# Sequence changes in a minibinder against prefoldin subunit 4

The minibinder covered a surface of prefoldin subunit 4 from Pezizales where a β-hairpin lies beside two helices. Aromatic and aliphatic side chains form the middle of this surface, and charged ones line its edges.

Target sequence: MDHTRLLSREDEPSATETTVTRADQDNINLFSSLHSSLSSLEATIEALRTERETYTDASQELELADEDELVSYKLGDAFVDLKVEKVQKLLEKQVERVEEEIEDTEKKIDERRERMDALKKVLYGKFGRSINLDV

Starting binder sequence: SLSDQPFYLEQEIAGGMTLTINLTKGMSPDEVIEFLEYIIETNPKNAEKVQKKLDEFKEMERRAQ

At the outset, the binder's first strand ran along the target hairpin at K74, its second strand lay against target Y55 and L91, and its first helix covered target V80, L82, K86 and L90. All structures and binding effects were computed rather than measured. Each round modified the parent sequence, meaning the best design up to that point. Below, residues belong to the binder unless assigned to the target.

## Round 1: E12P

According to the prediction, the E12P variant bound about as well as the parent sequence, which was retained. Neither glutamate nor proline made steady contact with the target from this first-strand position, which may explain why losing a charge and restricting the backbone mattered little.

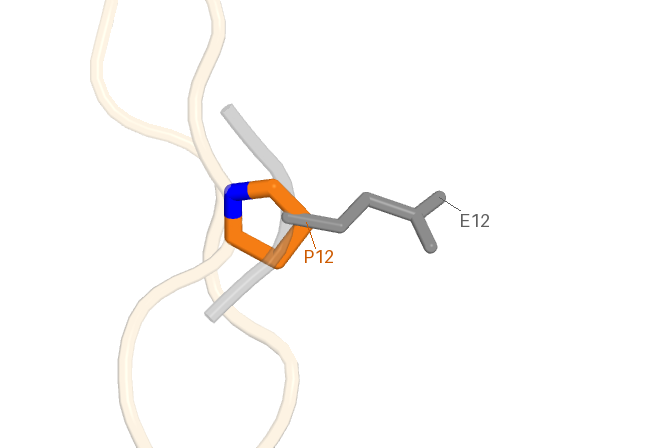
The E12P change, with the old side chain gray and the new one orange; target residues, blue in close-ups, are too distant to appear here. Only one of the repeated predictions is pictured each time, with dashes for its possible hydrogen bonds; the text goes by what most predictions agree on, which may be fewer bonds.

## Round 2: E12P, Y38D and E61L

The E12P/Y38D/E61L variant was predicted to engage the target more strongly than the parent sequence did, and replaced it. In the first helix, Y38 had rested against target K86; D38 kept that contact and added a salt bridge. Positions 12 and 61 had no steady target contact before or after.

The binder also shifted: E10 replaced Y8 as the backbone partner of target K74, L9 gained target L75 and L82, and F7 left target Y73 and L75. Charge pairing at D38 was a plausible source of the gain, although it was not tested alone.

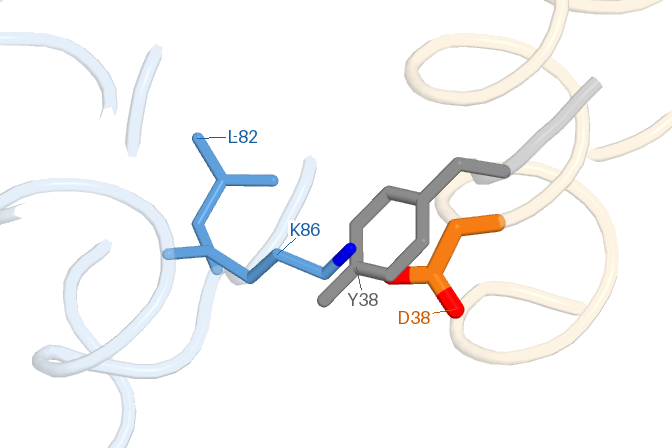
The Y38D change, with target L82 and K86.

## Round 3: Y8F and E10R

Owing to Y8F and E10R, the modelled complex weakened, and neither change was kept. Y8 had only grazed the hairpin, while E10 had formed a backbone hydrogen bond with target K74. Both replacements met target E61 instead, F8 through packing and R10 through a salt bridge. In this altered pose, L9 lost target Y73, L75 and L82, a cost that probably outweighed the new contacts.

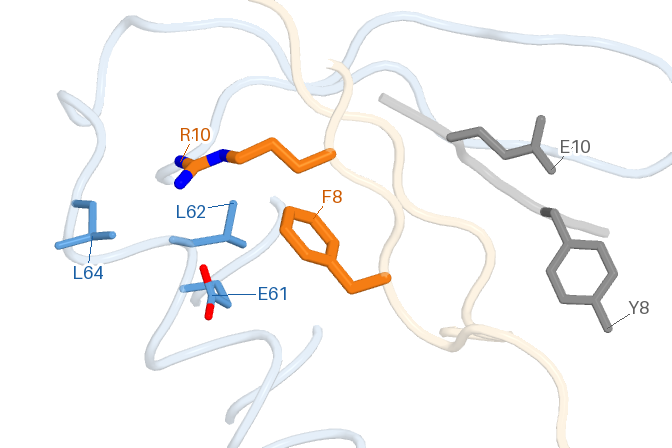
Y8F and E10R near target E61, L62 and L64, with the old binder superimposed on the new pose.

## Round 4: E10F, K25D and V50L

With E10F, K25D and V50L, predicted affinity fell, so the parent sequence stood. F10 preserved the backbone bond to target K74. In the loop, D25 kept the contacts with target Q94 and R97 and removed a like-charge pairing, but formed no salt bridge. In the second helix, V50 had touched target L75, whereas L50 met target V80, which I39 no longer reached. The longer leucine may have displaced I39, though its effect was not isolated.

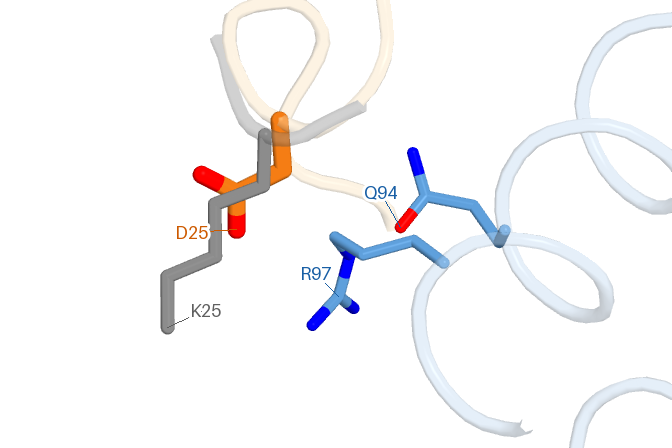
The K25D change, with target Q94 and R97.

## Round 5: L36E, N46K and V50T

Had L36E, N46K and V50T gone ahead, the parent sequence would have been by far the better predicted binder; all were discarded. L36 had brushed target L75 and V50 had leaned against it, but neither polar replacement held a steady contact. K46 kept the hydrogen bond to the backbone of target F79 while losing target A78. The binder moved and its pairing with target K74 broke, possibly because target L75 was poorly suited to more polar neighbours.

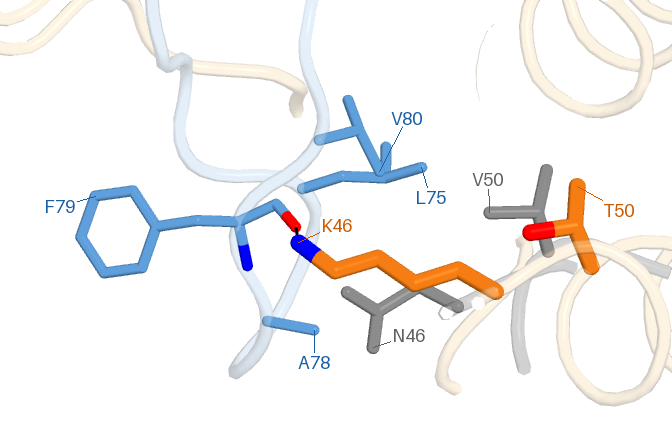
N46K and V50T, with target L75, A78, F79 and V80.

## Round 6: I21F, G26E and V50L

When the binder took on I21F, G26E and V50L, the result was a large loss of predicted binding, and the set was dropped. On the second strand, F21 added target Y73 and L91 to the isoleucine's partners, target L90 and Q94. E26 formed a salt bridge with target R97, which glycine had scarcely reached, and position 50 again switched from target L75 to V80. However, L23 lost target L90, and K25 lost target Q94 and R97. The added bulk may have unseated this loop.

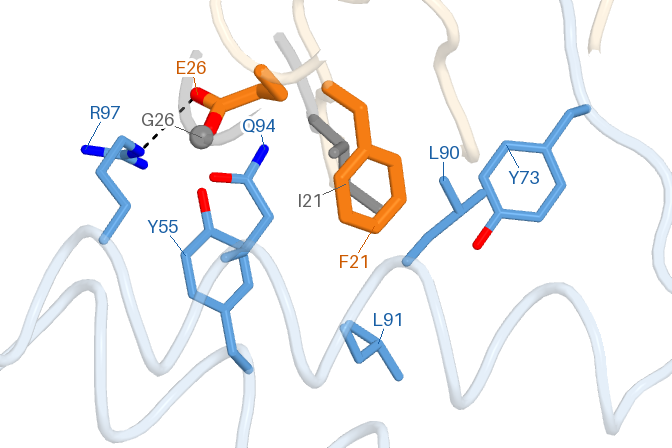
I21F and G26E, with target Y55, Y73, L90, L91, Q94 and R97.

## Round 7: Y8L, Q11I and I21S

By the prediction, the Y8L/Q11I/I21S variant bound far worse than the parent sequence and was rejected. L8 lost the tyrosine's marginal hairpin contacts, and I11 lost the glutamine's packing against target Y73. S21 hydrogen-bonded to target Y55 in place of the isoleucine's contacts with target L90 and Q94. The pose shifted, undoing the pairing with target K74. A small polar side chain probably covered the helical surface poorly, but any of the changes could have contributed.

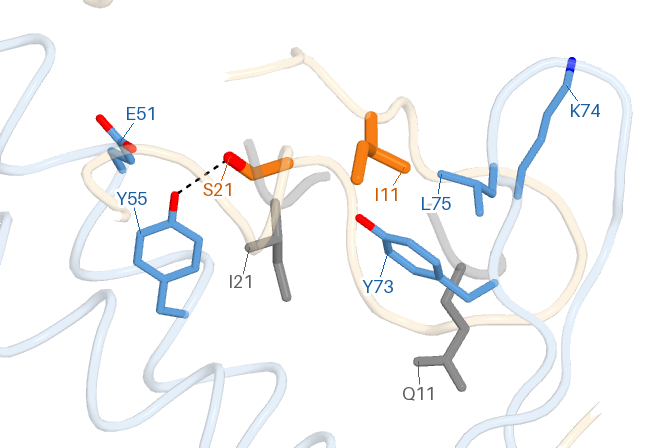
Q11I and I21S near target E51, Y55, Y73, K74 and L75, with the old binder superimposed on the new pose.

## Round 8: L9R and I21T

In the model, the L9R/I21T variant engaged the target less strongly than the parent sequence, which remained in place. L9 had nestled among target Y73, L75 and L82, whereas R9 found no steady partner in the shifted complex. T21 lay against target Y55 rather than L90 and Q94. Burying arginine in a hydrophobic patch is costly and offered a likely explanation, although the threonine may have shared responsibility.

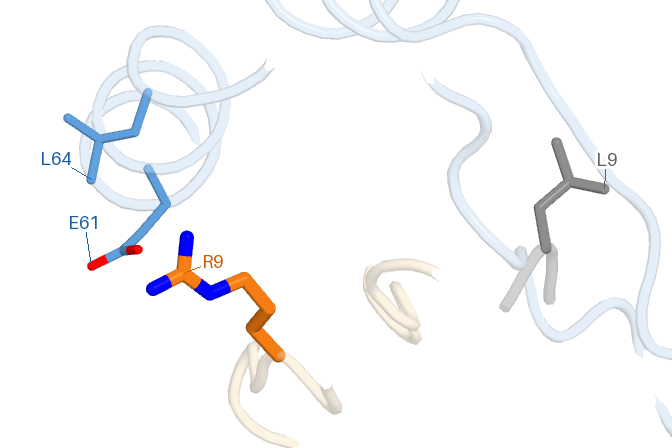
L9R near target E61 and L64, with the old binder superimposed on the new pose.

## Round 9: F35W and N46Y

As a result of F35W and N46Y, the computed complex weakened greatly, and neither was carried forward. F35 had contacted target L90 from the first helix, and W35 also reached target Y73 and L75. Y46 lay against target V80, giving up the asparagine's contact with target A78 and its hydrogen bond to target F79. As the binder moved, L9 lost target L82 and I21 lost target L90. Crowding by tryptophan, the missing hydrogen bond, or both may have been responsible.

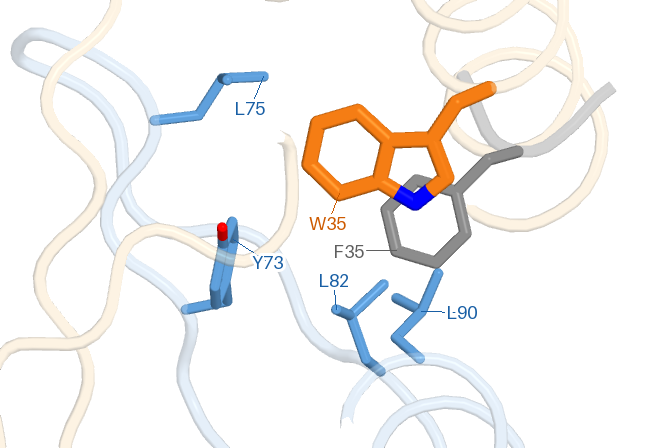
The F35W change, with target Y73, L75, L82 and L90.

## Round 10: Q11R and I21V

With Q11R and I21V, the expected affinity dropped, leaving the parent sequence unchanged. R11 lost the glutamine's contact with target Y73, and the shorter V21 met target Y55 instead of L90 and Q94. The binder repositioned, and E10 no longer paired with target K74. Valine preserved hydrophobicity, so reach may also have mattered at position 21, but the accompanying arginine left this uncertain.

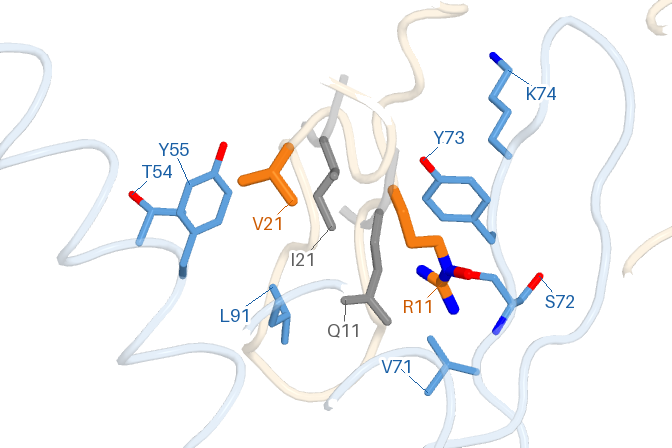
I21V and Q11R, with target T54, Y55, V71, S72, Y73, K74 and L91.

## Round 11: E10P and Q11R

Had E10P and Q11R been adopted, the parent sequence would have been the better binder in the model, so it was kept. Proline lacks an amide hydrogen, which may explain why P10 gave up the backbone bond to target K74. It lay against target E61, which R11 also grazed after leaving target Y73. As in round 3, M17 paired with target S72 and L9 left its hydrophobic patch.

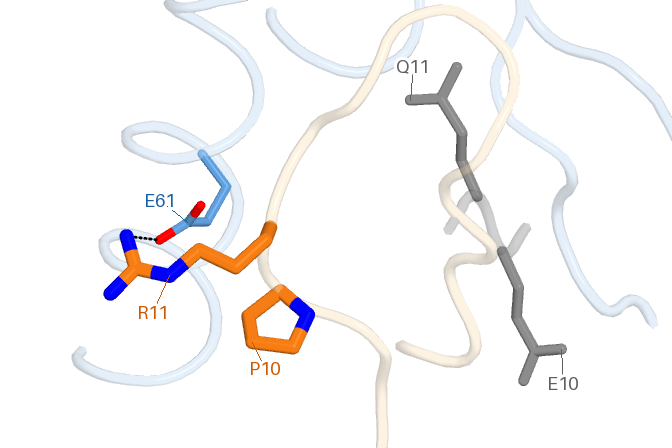
E10P and Q11R near target E61, with the old binder superimposed on the new pose.

## Round 12: A14G and K52R

Giving the binder A14G and K52R improved predicted binding, and this variant became the parent sequence. Neither position 14, in the first strand, nor position 52, in the second helix, touched the target steadily before or after. Elsewhere, Y8 gained a backbone hydrogen bond with target G76, and M27 reached target L90 and K93. The effect was presumably indirect, and the contacts did not reveal which change produced it.

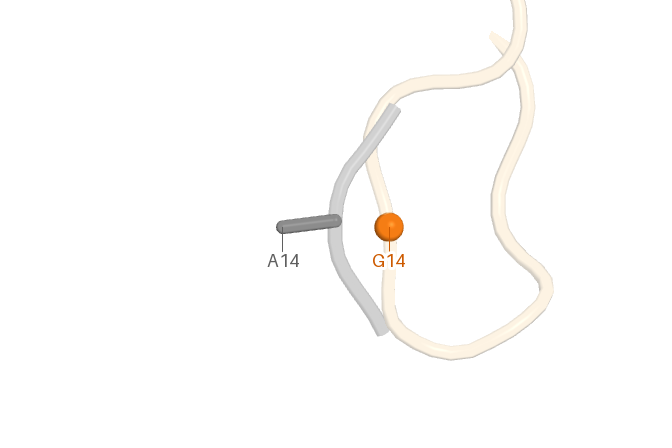
The A14G change, with no target residue near enough to be drawn.

## Round 13: N22E

According to the prediction, the N22E variant bound far worse than the parent sequence and was set aside. On the second strand, N22 had only skimmed target Q94, and E22 was similarly marginal against target Y55 and Q94. Nevertheless, the pose changed, separating L9 from target L75 and L82 and Y8 from target G76. The local contacts did not explain so large an effect.

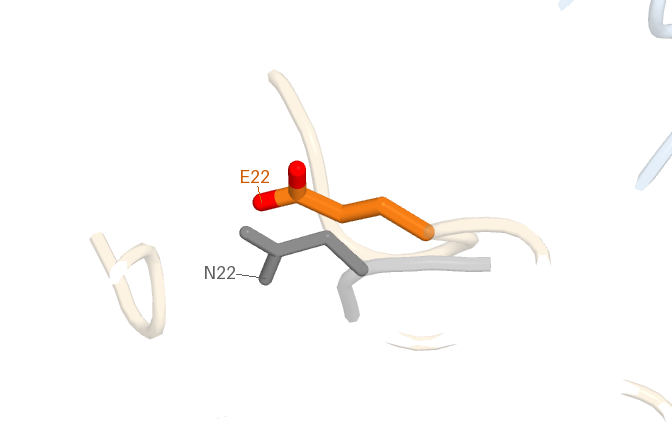
N22E, with the old binder superimposed on the new pose and no target residue near enough to be drawn.

## Round 14: E31W

The E31W variant was computed to engage the target more strongly than the parent sequence did, and succeeded it. In the first helix, E31 had formed a salt bridge with target K93; W31 instead lay against target L90 and K93. The broad indole ring can cover both a leucine and the aliphatic stem of a lysine, which was probably worth more than the ion pair. Target L90 also gained L9 and target L91 gained I21, while the bond between Y8 and target G76 was among the contacts lost.

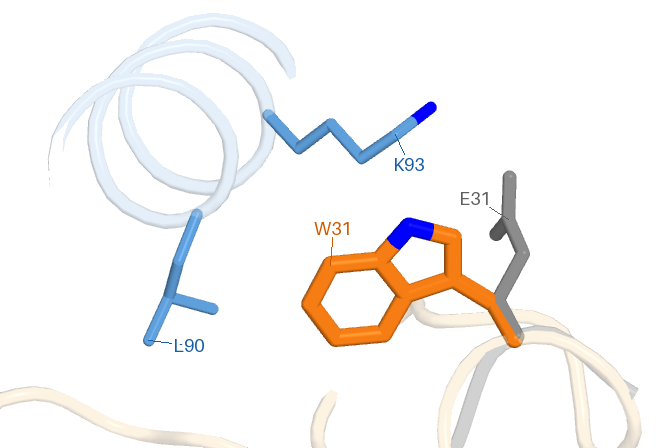
The E31W change, with target L90 and K93.

## Round 15: K25T

With K25T, predicted affinity stayed about where it was, and the change was not retained. Threonine preserved the loop's backbone hydrogen bond to target Q94 and its packing against target R97. Removing the positive charge beside that arginine brought no evident benefit, suggesting that the repulsion had cost little.

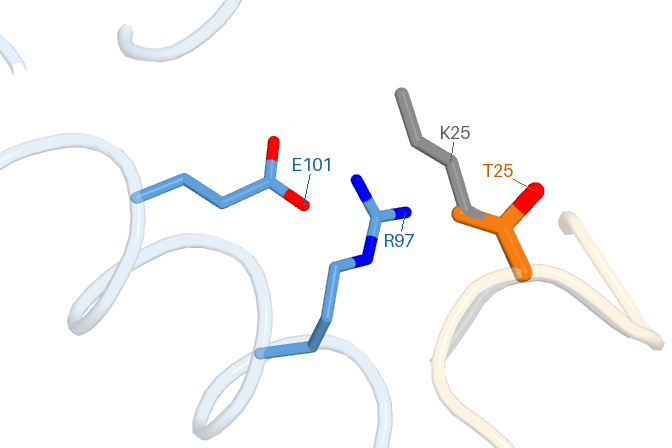
The K25T change, with target R97 and E101.

## Round 16: T24L and K49D

Had T24L and K49D gone ahead, the parent sequence would have been much the better predicted binder, and both were declined. Loop position 24 made only glancing contacts as either residue. From the second helix, K49 had lain along target D77 and A78 and hydrogen-bonded to the backbone of target D77, whereas D49 merely brushed target A78. The binder shifted, and L9 lost target L75, L82 and L90. A short acidic side chain probably suited the acidic hairpin turn poorly, although K49D was not tested alone.

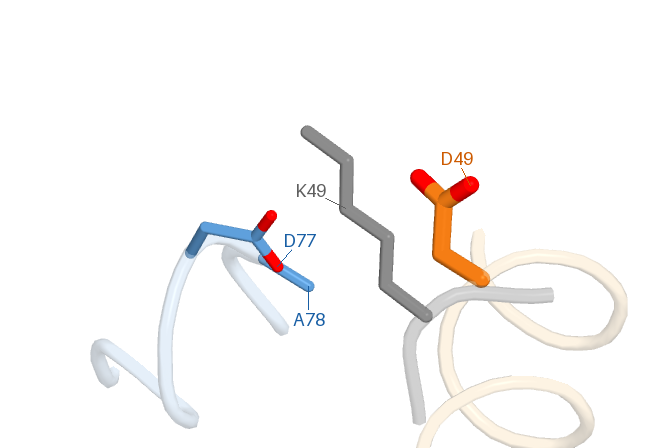
The K49D change, with target D77 and A78.

## Final design and preferences of the target

The best design arose in round 14. It carried E12P, A14G, E31W, Y38D, K52R and E61L, and was predicted to bind far better than the starting binder, with a confidently modelled interface.

Final binder sequence: SLSDQPFYLEQPIGGGMTLTINLTKGMSPDWVIEFLEDIIETNPKNAEKVQRKLDEFKEMLRRAQ

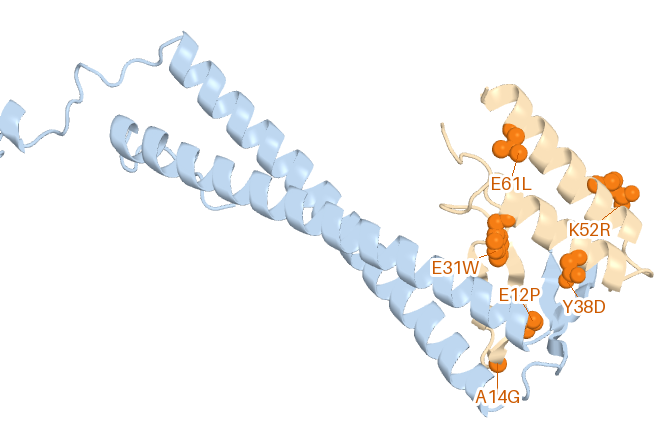
The final complex, with the target pale blue, the binder pale orange and side chains that differ from the start shown as orange spheres.

The predictions favored a binder that paired its backbone with target K74 at position 10 and placed a hydrophobic side chain, L9, among target Y73, L75, L82 and L90. Most of the weaker variants disturbed this arrangement. I21, F35 and I39 extended the nonpolar cover over target Y55, V80, L82, L90 and L91. A large aromatic residue at position 31, against target L90 and K93, gave the only gain traced to a single change.

At the edges, the favored design had an acidic residue at position 38 facing target K86, and the hydrogen-bonding side chains of Q11, N43, N46 and K49 along the hairpin backbone. Position 25 accepted lysine or threonine, and position 12 glutamate or proline.

The predictions argued directly against glutamate at position 22. More tentatively, because these changes came in combinations, they disfavored arginine at 9 or 11, proline or arginine at 10, smaller or bulkier replacements for I21, added bulk at 35, 46 or 50, polar residues facing target L75, and aspartate at 49. Overall, they favored adding contacts at the rim while keeping the strand pairing and hydrophobic centre intact.